The target was bacterial aspartate 1-decarboxylase.

Target sequence: MFRTMLKSKIHRATVTQADLHYVGSVTVDEDLLDAADLLPGEQVAIVDITNGARLETYVIPGRRGSGVIGINGAAAHLVHPGDLVILISYGQMDDAEARAYRPKVVHVDADNKIVELTADPTTAAPGTAGAPVPNPLAATPA

Starting nanobody, numbered sequentially along the chain: EVQLVESGGGVVQPGGSLRLSCVASRISVSGRYMAWYRQTPGNQRDWLATILKGDRTQYADSVKGRFTVSRDNAKNTVYLQMNSLRPEDTALYYCRDLDDGYWGQGTLVTVSS

The two are predicted to dock like this:
């Protein structure tokens, strides 16, 4: 049996640019792609925390170390520079892999610098700007 | 069990330098994302610097140009070189393994005016 599982996310990143006239995609600093285990062309979901928009697109590499999160194409109607977003990737995993897999959750600061990696998608990283309040209804981690 | 042990803290005059060390056991620092934080009383821990898998480095604006993170894989140690220290750098300094979330115990740095 195969399951669609959270593979990785880049949590509460700041959108740095948006351009309606570029080919539809999201440009992501290669340091963030590496930390989130994202390949060029890989599908991601984008959730805009600032305004509630949700969309799907694919990643293209941005200049390494730039902090770029660039929203390209029609998605720029929904997602704007300065917005906080979550980039989410999923993987197809067999049952054994799914039970053992530890997702990669990349936490960043306001300049999209990597300040935390976790395997727990519910844990807020210490010291990050705009960090979410922990979910009080979530199960206590083992 | 995994341990991160910071050392090298102490009292230093403004403008001075210190090098902090973080010795890891039961994990290898090689190929890991490692970071330094600091904490003043009554405040959250502030991120300072991360060393990435390819030994690329990222710094908070407050320390960029003054602090340098590095590692010595043979000694299983991460360093924070702190130059041009200021009284506002007085804090408890923590090493962290970002891959698994382990923290060290902290080492105190006091910059006296």
């Amino acid at each position: 049996m195969f399951r669609t599982m959270l593979k990785s996310k880049i949590h509460r990143a700041t959108v740095t640019q948006a351009d309606l006239h570029y080919v539809g995609s999201v440009t992501v600093d290669e340091d963030l792609l590496d930390a989130a285990d994202l390949l060029p062309g890989e599908q991601v979901a984008i959730v805009d925390i600032t305004n509630g928009a949700r969309l799907e697109t694919y990643v293209i590499p941005g200049r390494r170390g730039s902090g770029v999160i660039g929203i390209n194409g029609a998605a720029a109607h929904l997602v704007h520079p300065g917005d906080l977003v979550i980039l989410i990737s999923y993987g197809q995993m067999d049952d054994a892999e799914a039970r053992a897999y530890r997702p990669k959750v990349v936490h960043v600061d306001a300049d999209n610098k990597i300040v935390e990696l976790t395997a727990d998608p519910t844990t807020a990283a210490p010291g990050t700007a705009g960090a979410p309040v922990p979910n009080p209804l979530a199960a206590t981690p083992a | 069990e995994v341990q991160l042990v910071e050392s090298g803290g102490g009292v230093v005059q403004p403008g001075g330098s210190l090098r902090l060390s973080c010795v890891a056991s039961r994990i290898s620092v090689s190929g890991r994302y490692m970071a330094w934080y600091r904490q003043t009383p009554g405040n959250q821990r502030d991120w300072l610097a991360t060393i990435l898998k390819g030994d690329r480095t990222q710094y908070a604006d407050s320390v960029k140009g003054r602090f340098t993170v590095s590692r010595d894989n043979a000694k299983n140690t991460v360093y924070l070189q702190m130059n041009s220290l200021r009284p506002e750098d007085t804090a408890l300094y923590y090493c962290r393994d970002l891959d698994d979330g382990y923290w060290g115990q902290g080492t105190l740095v006091t910059v006296s005016s």

All structures here were computed, and every statement about binding rests on an assessment of those predicted interfaces, not on measurement.

The binder bearing Y to V at position 33 (CDR1) and L to I at position 98 (CDR3) was predicted to engage the target less tightly than the starting design, the first incumbent. Neither had a reliable pose, so contacts could not explain the difference.

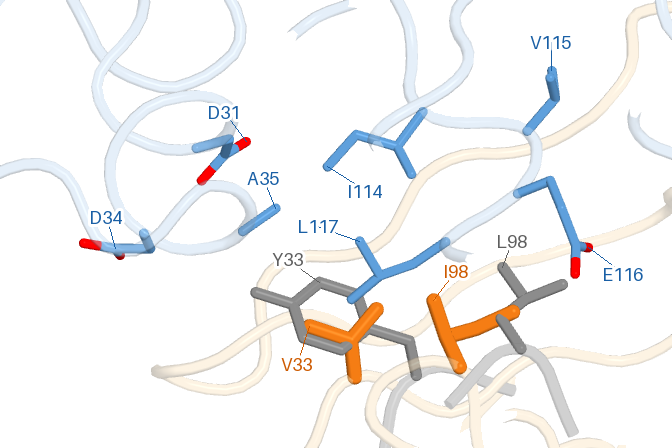
Binder Y33V and L98I near target A35, E116 and L117, with old side chains gray, new ones orange and target residues blue. Throughout, dashed lines are the polar contacts of just the one model drawn; some don't hold up in repeat predictions, and the text doesn't count them.

Following L to I at position 52 and R to Y at position 56, both in CDR2, the binder was expected to bind less tightly. Changing a branch point and trading a charge for a ring left its placement uncertain.

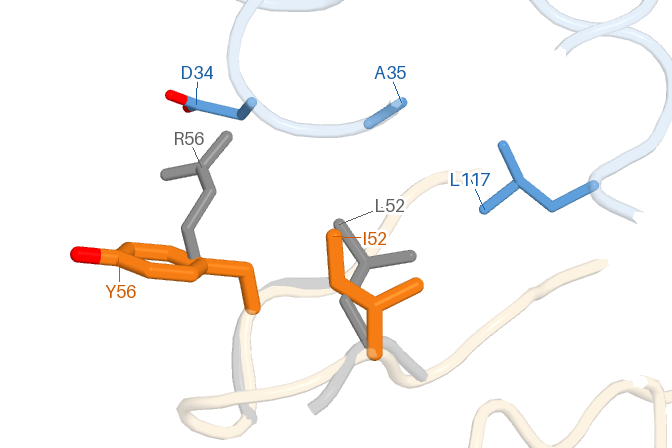
Binder L52I and R56Y near target D34, A35 and L117, with the old binder overlaid on the new pose.

In simulations of the complex, the variant with R to K at position 56 was predicted to bind less favorably than the incumbent. Lysine preserved the positive charge, but there was no dependable pose to interpret.

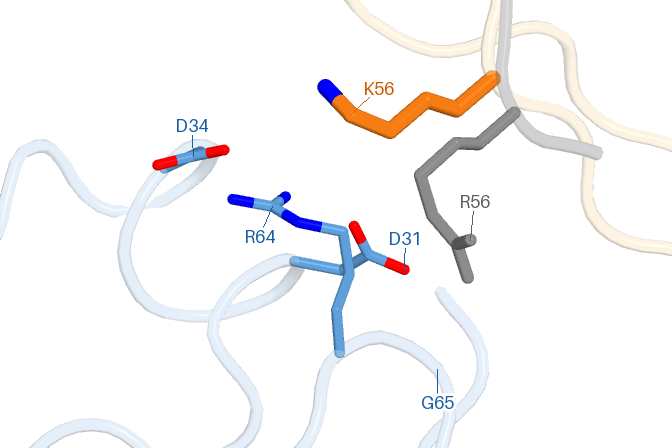
Binder R56K near target D31, D34 and R64.

Y to R at position 33 with G to Y at position 101 (CDR3) was computed to be unfavorable. The added charge and bulk brought no settled binding mode.

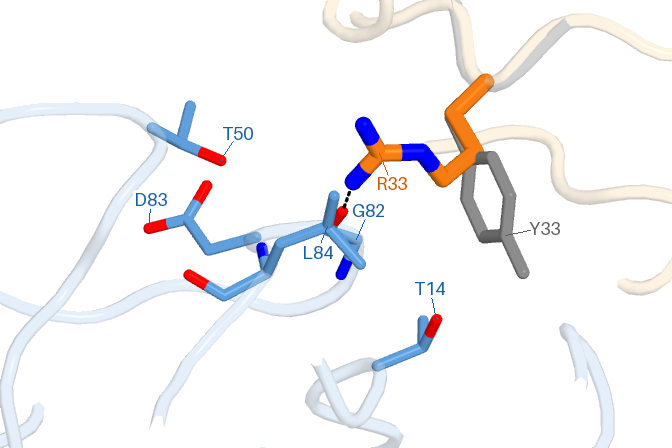
Binder Y33R near target T14, D83 and L84, with the old binder overlaid on the new pose.

The binder bearing R to N at position 56 and Y to R at position 59 was predicted to engage less tightly. This moved a positive charge along CDR2, and the docking stayed unresolved.

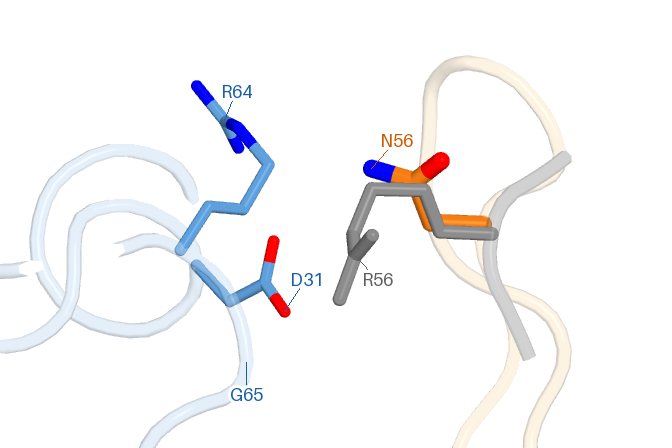
Binder R56N near target D31, R64 and G65.

Following R to W at position 56 and D to W at position 99 (CDR3), binding was expected to weaken. Large rings replaced both charges without producing a credible pose, and the starting design remained the incumbent.

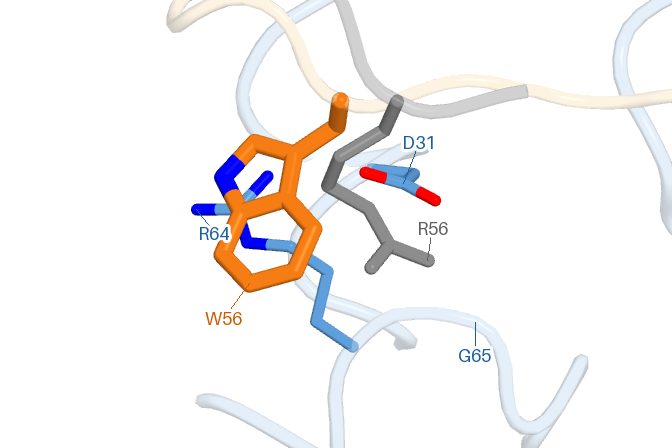
Binder R56W near target D31, R64 and G65.

In simulations, the variant with A to I at position 35 (CDR1) and L to T at position 98 was predicted to bind far more favorably and became the incumbent. A defined pose appeared, with binder I35 against target E116 and binder T98 against target L117. Both new side chains are β-branched and may have fitted this target strand well, though neither mutation was tested alone.

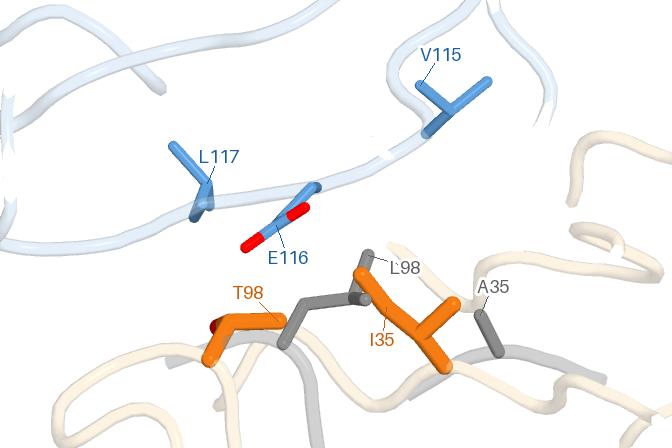
Binder A35I and L98T near target V115, E116 and L117.

Y to M at position 33 with Y to E at position 59 was computed to be unfavorable. Binder M33 kept the tyrosine's contacts with target A35 and L117 and added I114, while E59 preserved a backbone hydrogen bond to target K113. Binder Y37 gained a hydrogen bond to target E116, and binder L52 left target I114. These small changes did not clearly explain the decline.

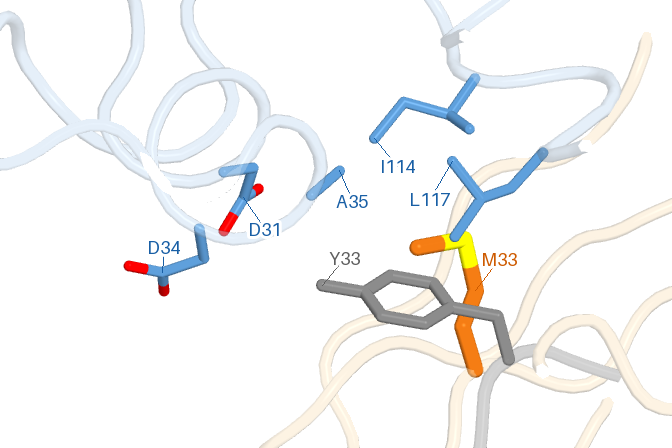
Binder Y33M near target A35, I114 and L117.

The binder bearing G to N at position 54 (CDR2) was predicted to engage more tightly and became the incumbent. Glycine had made no consistent contact, whereas asparagine grazed target D31, D34 and R64. A neutral amide may have suited this patch of mixed charges, even though binder L52 lost its packing against target I114.

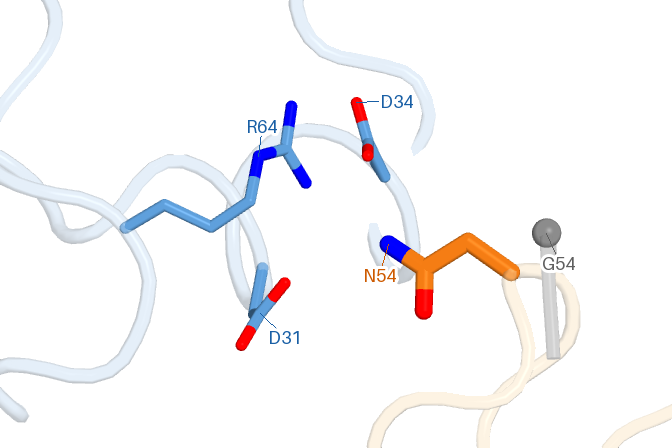
Binder G54N near target D31, D34 and R64.

Following Y to R at position 33 and D to P at position 100 (CDR3), the binder was expected to bind far less tightly. Its pose became unreliable. Binder Y33 had rested on target A35 and L117, and binder D100 had formed a salt bridge with target R102. Placing a charge on a nonpolar patch, removing the bridge or constraining the loop with proline could each have contributed.

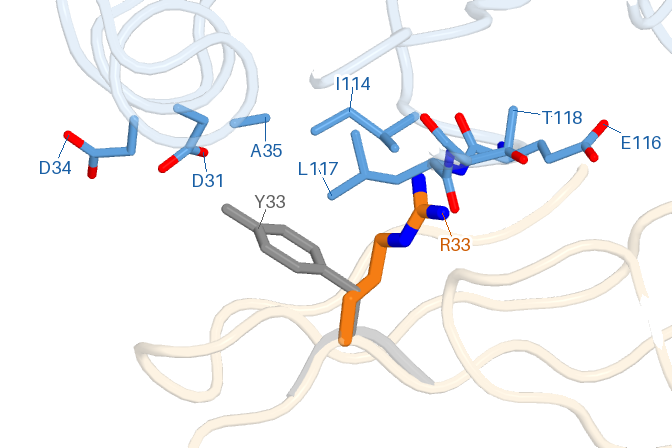
Binder Y33R near target D34, A35 and L117, with the variant overlaid on the earlier pose.

In simulations, the variant with T to W at position 50 (CDR2) and N to D at position 54 was predicted to bind far less favorably. It too lacked a defined pose. Tryptophan removed the hydroxyl that had bonded to the backbone of target I114, and aspartate put a negative charge where asparagine had brushed target D31 and D34. Crowding and repulsion were both plausible causes.

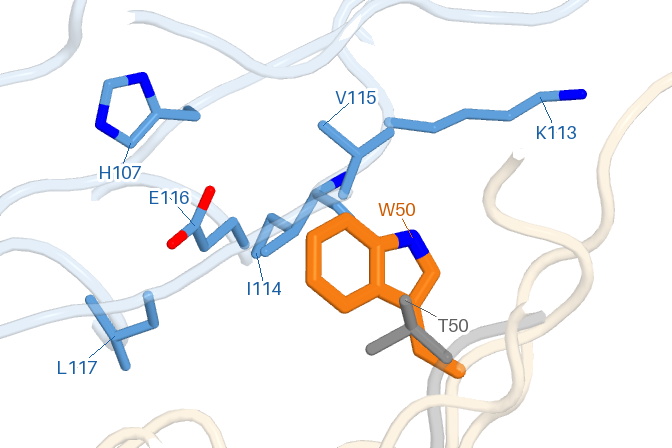
Binder T50W near target K113, I114 and V115, with the variant overlaid on the earlier pose.

S to T at position 28 (CDR1) with D to V at position 99 was computed to be favorable, and both mutations were carried forward. Position 28 made no lasting contact before or after. Binder D99 had bonded through its backbone to target R102, whereas V99 lay against target E116 and paired backbone to backbone with L117. Binder N54 gained a hydrogen bond to target D31, while binder R96 lost its salt bridge to target E116 and binder T98 left target L117. Valine's preference for extended backbones may have helped, although its effect was not isolated.

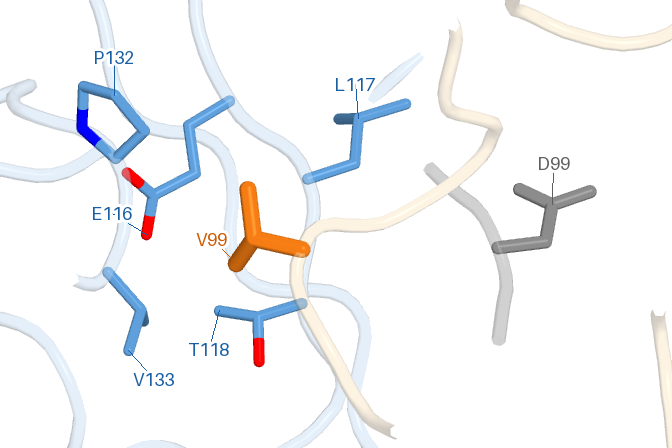
Binder D99V near target E116, L117 and T118, with the old binder overlaid on the new pose.

The binder bearing K to H at position 53 (CDR2) and V to F at position 99 was predicted to engage far less tightly. Binder H53 still touched target D34. F99 kept the backbone bond to target L117 but left E116 to spread over target R102 to K104 and L117 to A119. Despite gains elsewhere, including the binder R96 salt bridge, binder Y33, I35 and N54 lost interactions with target A35, E116 and D31, respectively. The ring's wider reach may have disturbed the rest of the interface.

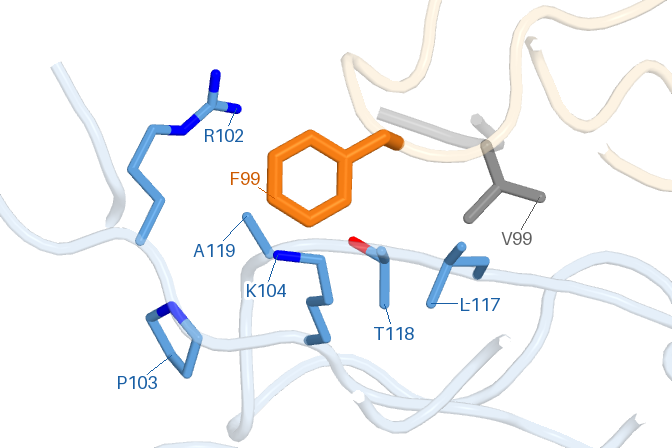
Binder V99F near target R102, K104 and L117, with the old binder overlaid on the new pose.

Following L to Q at position 52, the binder was expected to bind far less tightly. Leucine had packed against target D31, and with glutamine no trustworthy pose remained. A nonpolar side chain seemed to matter here despite the acidic neighbor.

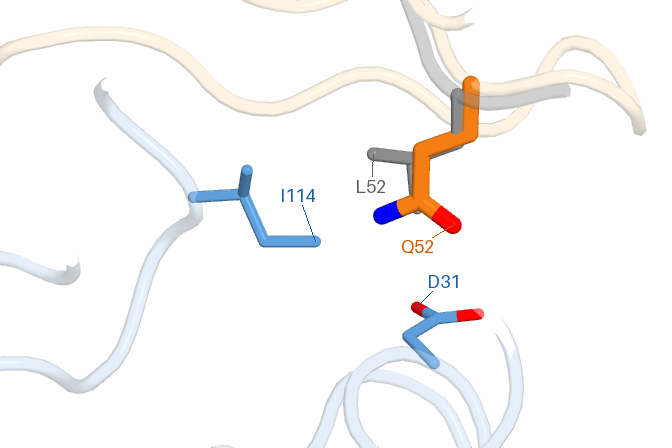
Binder L52Q near target D31 and I114, with the variant overlaid on the earlier pose.

In simulations, the variant with only V to F at position 99 was predicted to bind far less favorably. Binder F99 exchanged valine's contacts with target E116 and L117 for packing on T118 and a backbone bond to R102. Binder Y37 and R96 picked up target E116, but binder N54 again lost its bond to target D31, and binder D100 stopped packing on target T118. Phenylalanine alone was thus enough for a large predicted loss, probably through its bulk.

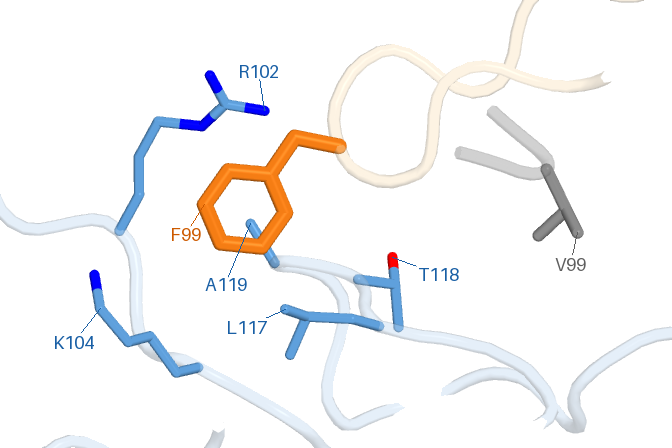
Binder V99F near target R102, L117 and T118, with the old binder overlaid on the new pose.

L to V at position 52 was computed to be strongly unfavorable. Valine did not keep leucine's contact with target D31, and the pose shifted. Binder Y33, K53 and N54 lost interactions with target A35, D34 and D31, respectively. Together with the glutamine result, this suggested that the position needed leucine's reach as well as its nonpolar character.

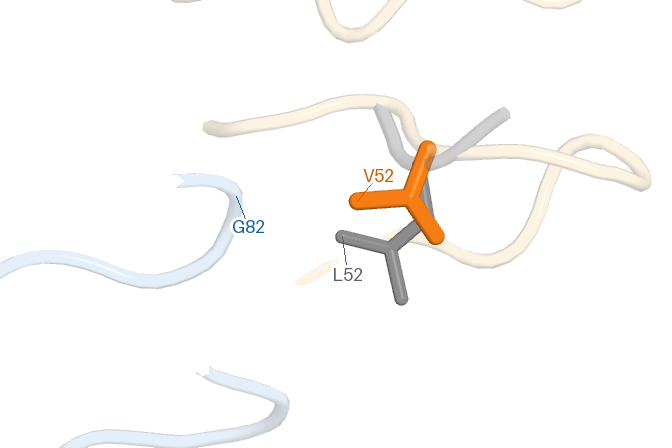
Binder L52V near target G82, with the old binder overlaid on the new pose.

The binder bearing Q to V at position 58 (CDR2) and V to R at position 99 was predicted to engage far less tightly. Binder Q58 had packed on target K113 and bonded to the I114 backbone, a bond valine's side chain cannot make. The binder adopted another pose, with V58 on target P81. Binder R99 abandoned target E116 and L117 for L84, V108, A110 and the like-charged R12. Either mutation could have dislodged it.

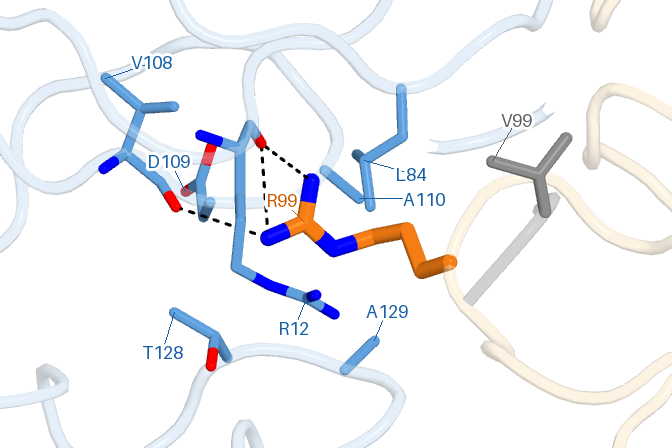
Binder V99R near target R12, L84 and V108, with the old binder overlaid on the new pose.

The best design overall carried S to T at position 28, A to I at 35, G to N at 54, L to T at 98 and D to V at 99. It had a confidently modelled interface and was predicted to bind far better than the start.

Final sequence: EVQLVESGGGVVQPGGSLRLSCVASRITVSGRYMIWYRQTPGNQRDWLATILKNDRTQYADSVKGRFTVSRDNAKNTVYLQMNSLRPEDTALYYCRDTVDGYWGQGTLVTVSS

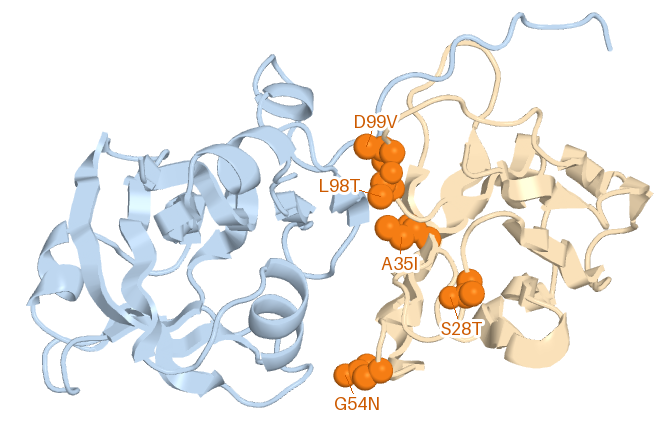
The final complex, with the target pale blue, the binder pale orange and side chains that differ from the start as orange spheres.

The predictions favored a binder that followed the target strand from K113 to T118. Compact, β-branched I35 and V99 packed on target E116, with T98 introduced alongside I35. Binder Y37, T50 and Q58 offered polar side chains to the target backbone, W47 covered target K113 and V115, and the backbones of Y59 and V99 bonded to target K113 and L117. Acidic binder D61 and D100 paired with target K113 and R102.

At the target's D31 to A35 helix, the models favored an aromatic Y33, a nonpolar L52 of sufficient length and a neutral, hydrogen-bonding N54. Binder K53 lay against target D34, and binder R56 formed a salt bridge with target D31.

The clearest changes to avoid were a shorter or polar residue at binder position 52 and phenylalanine at 99. Arginine at 33 or 99, tryptophan at 50, aspartate at 54, valine at 58 and proline at 100 were also suspect, but appeared only in paired mutations.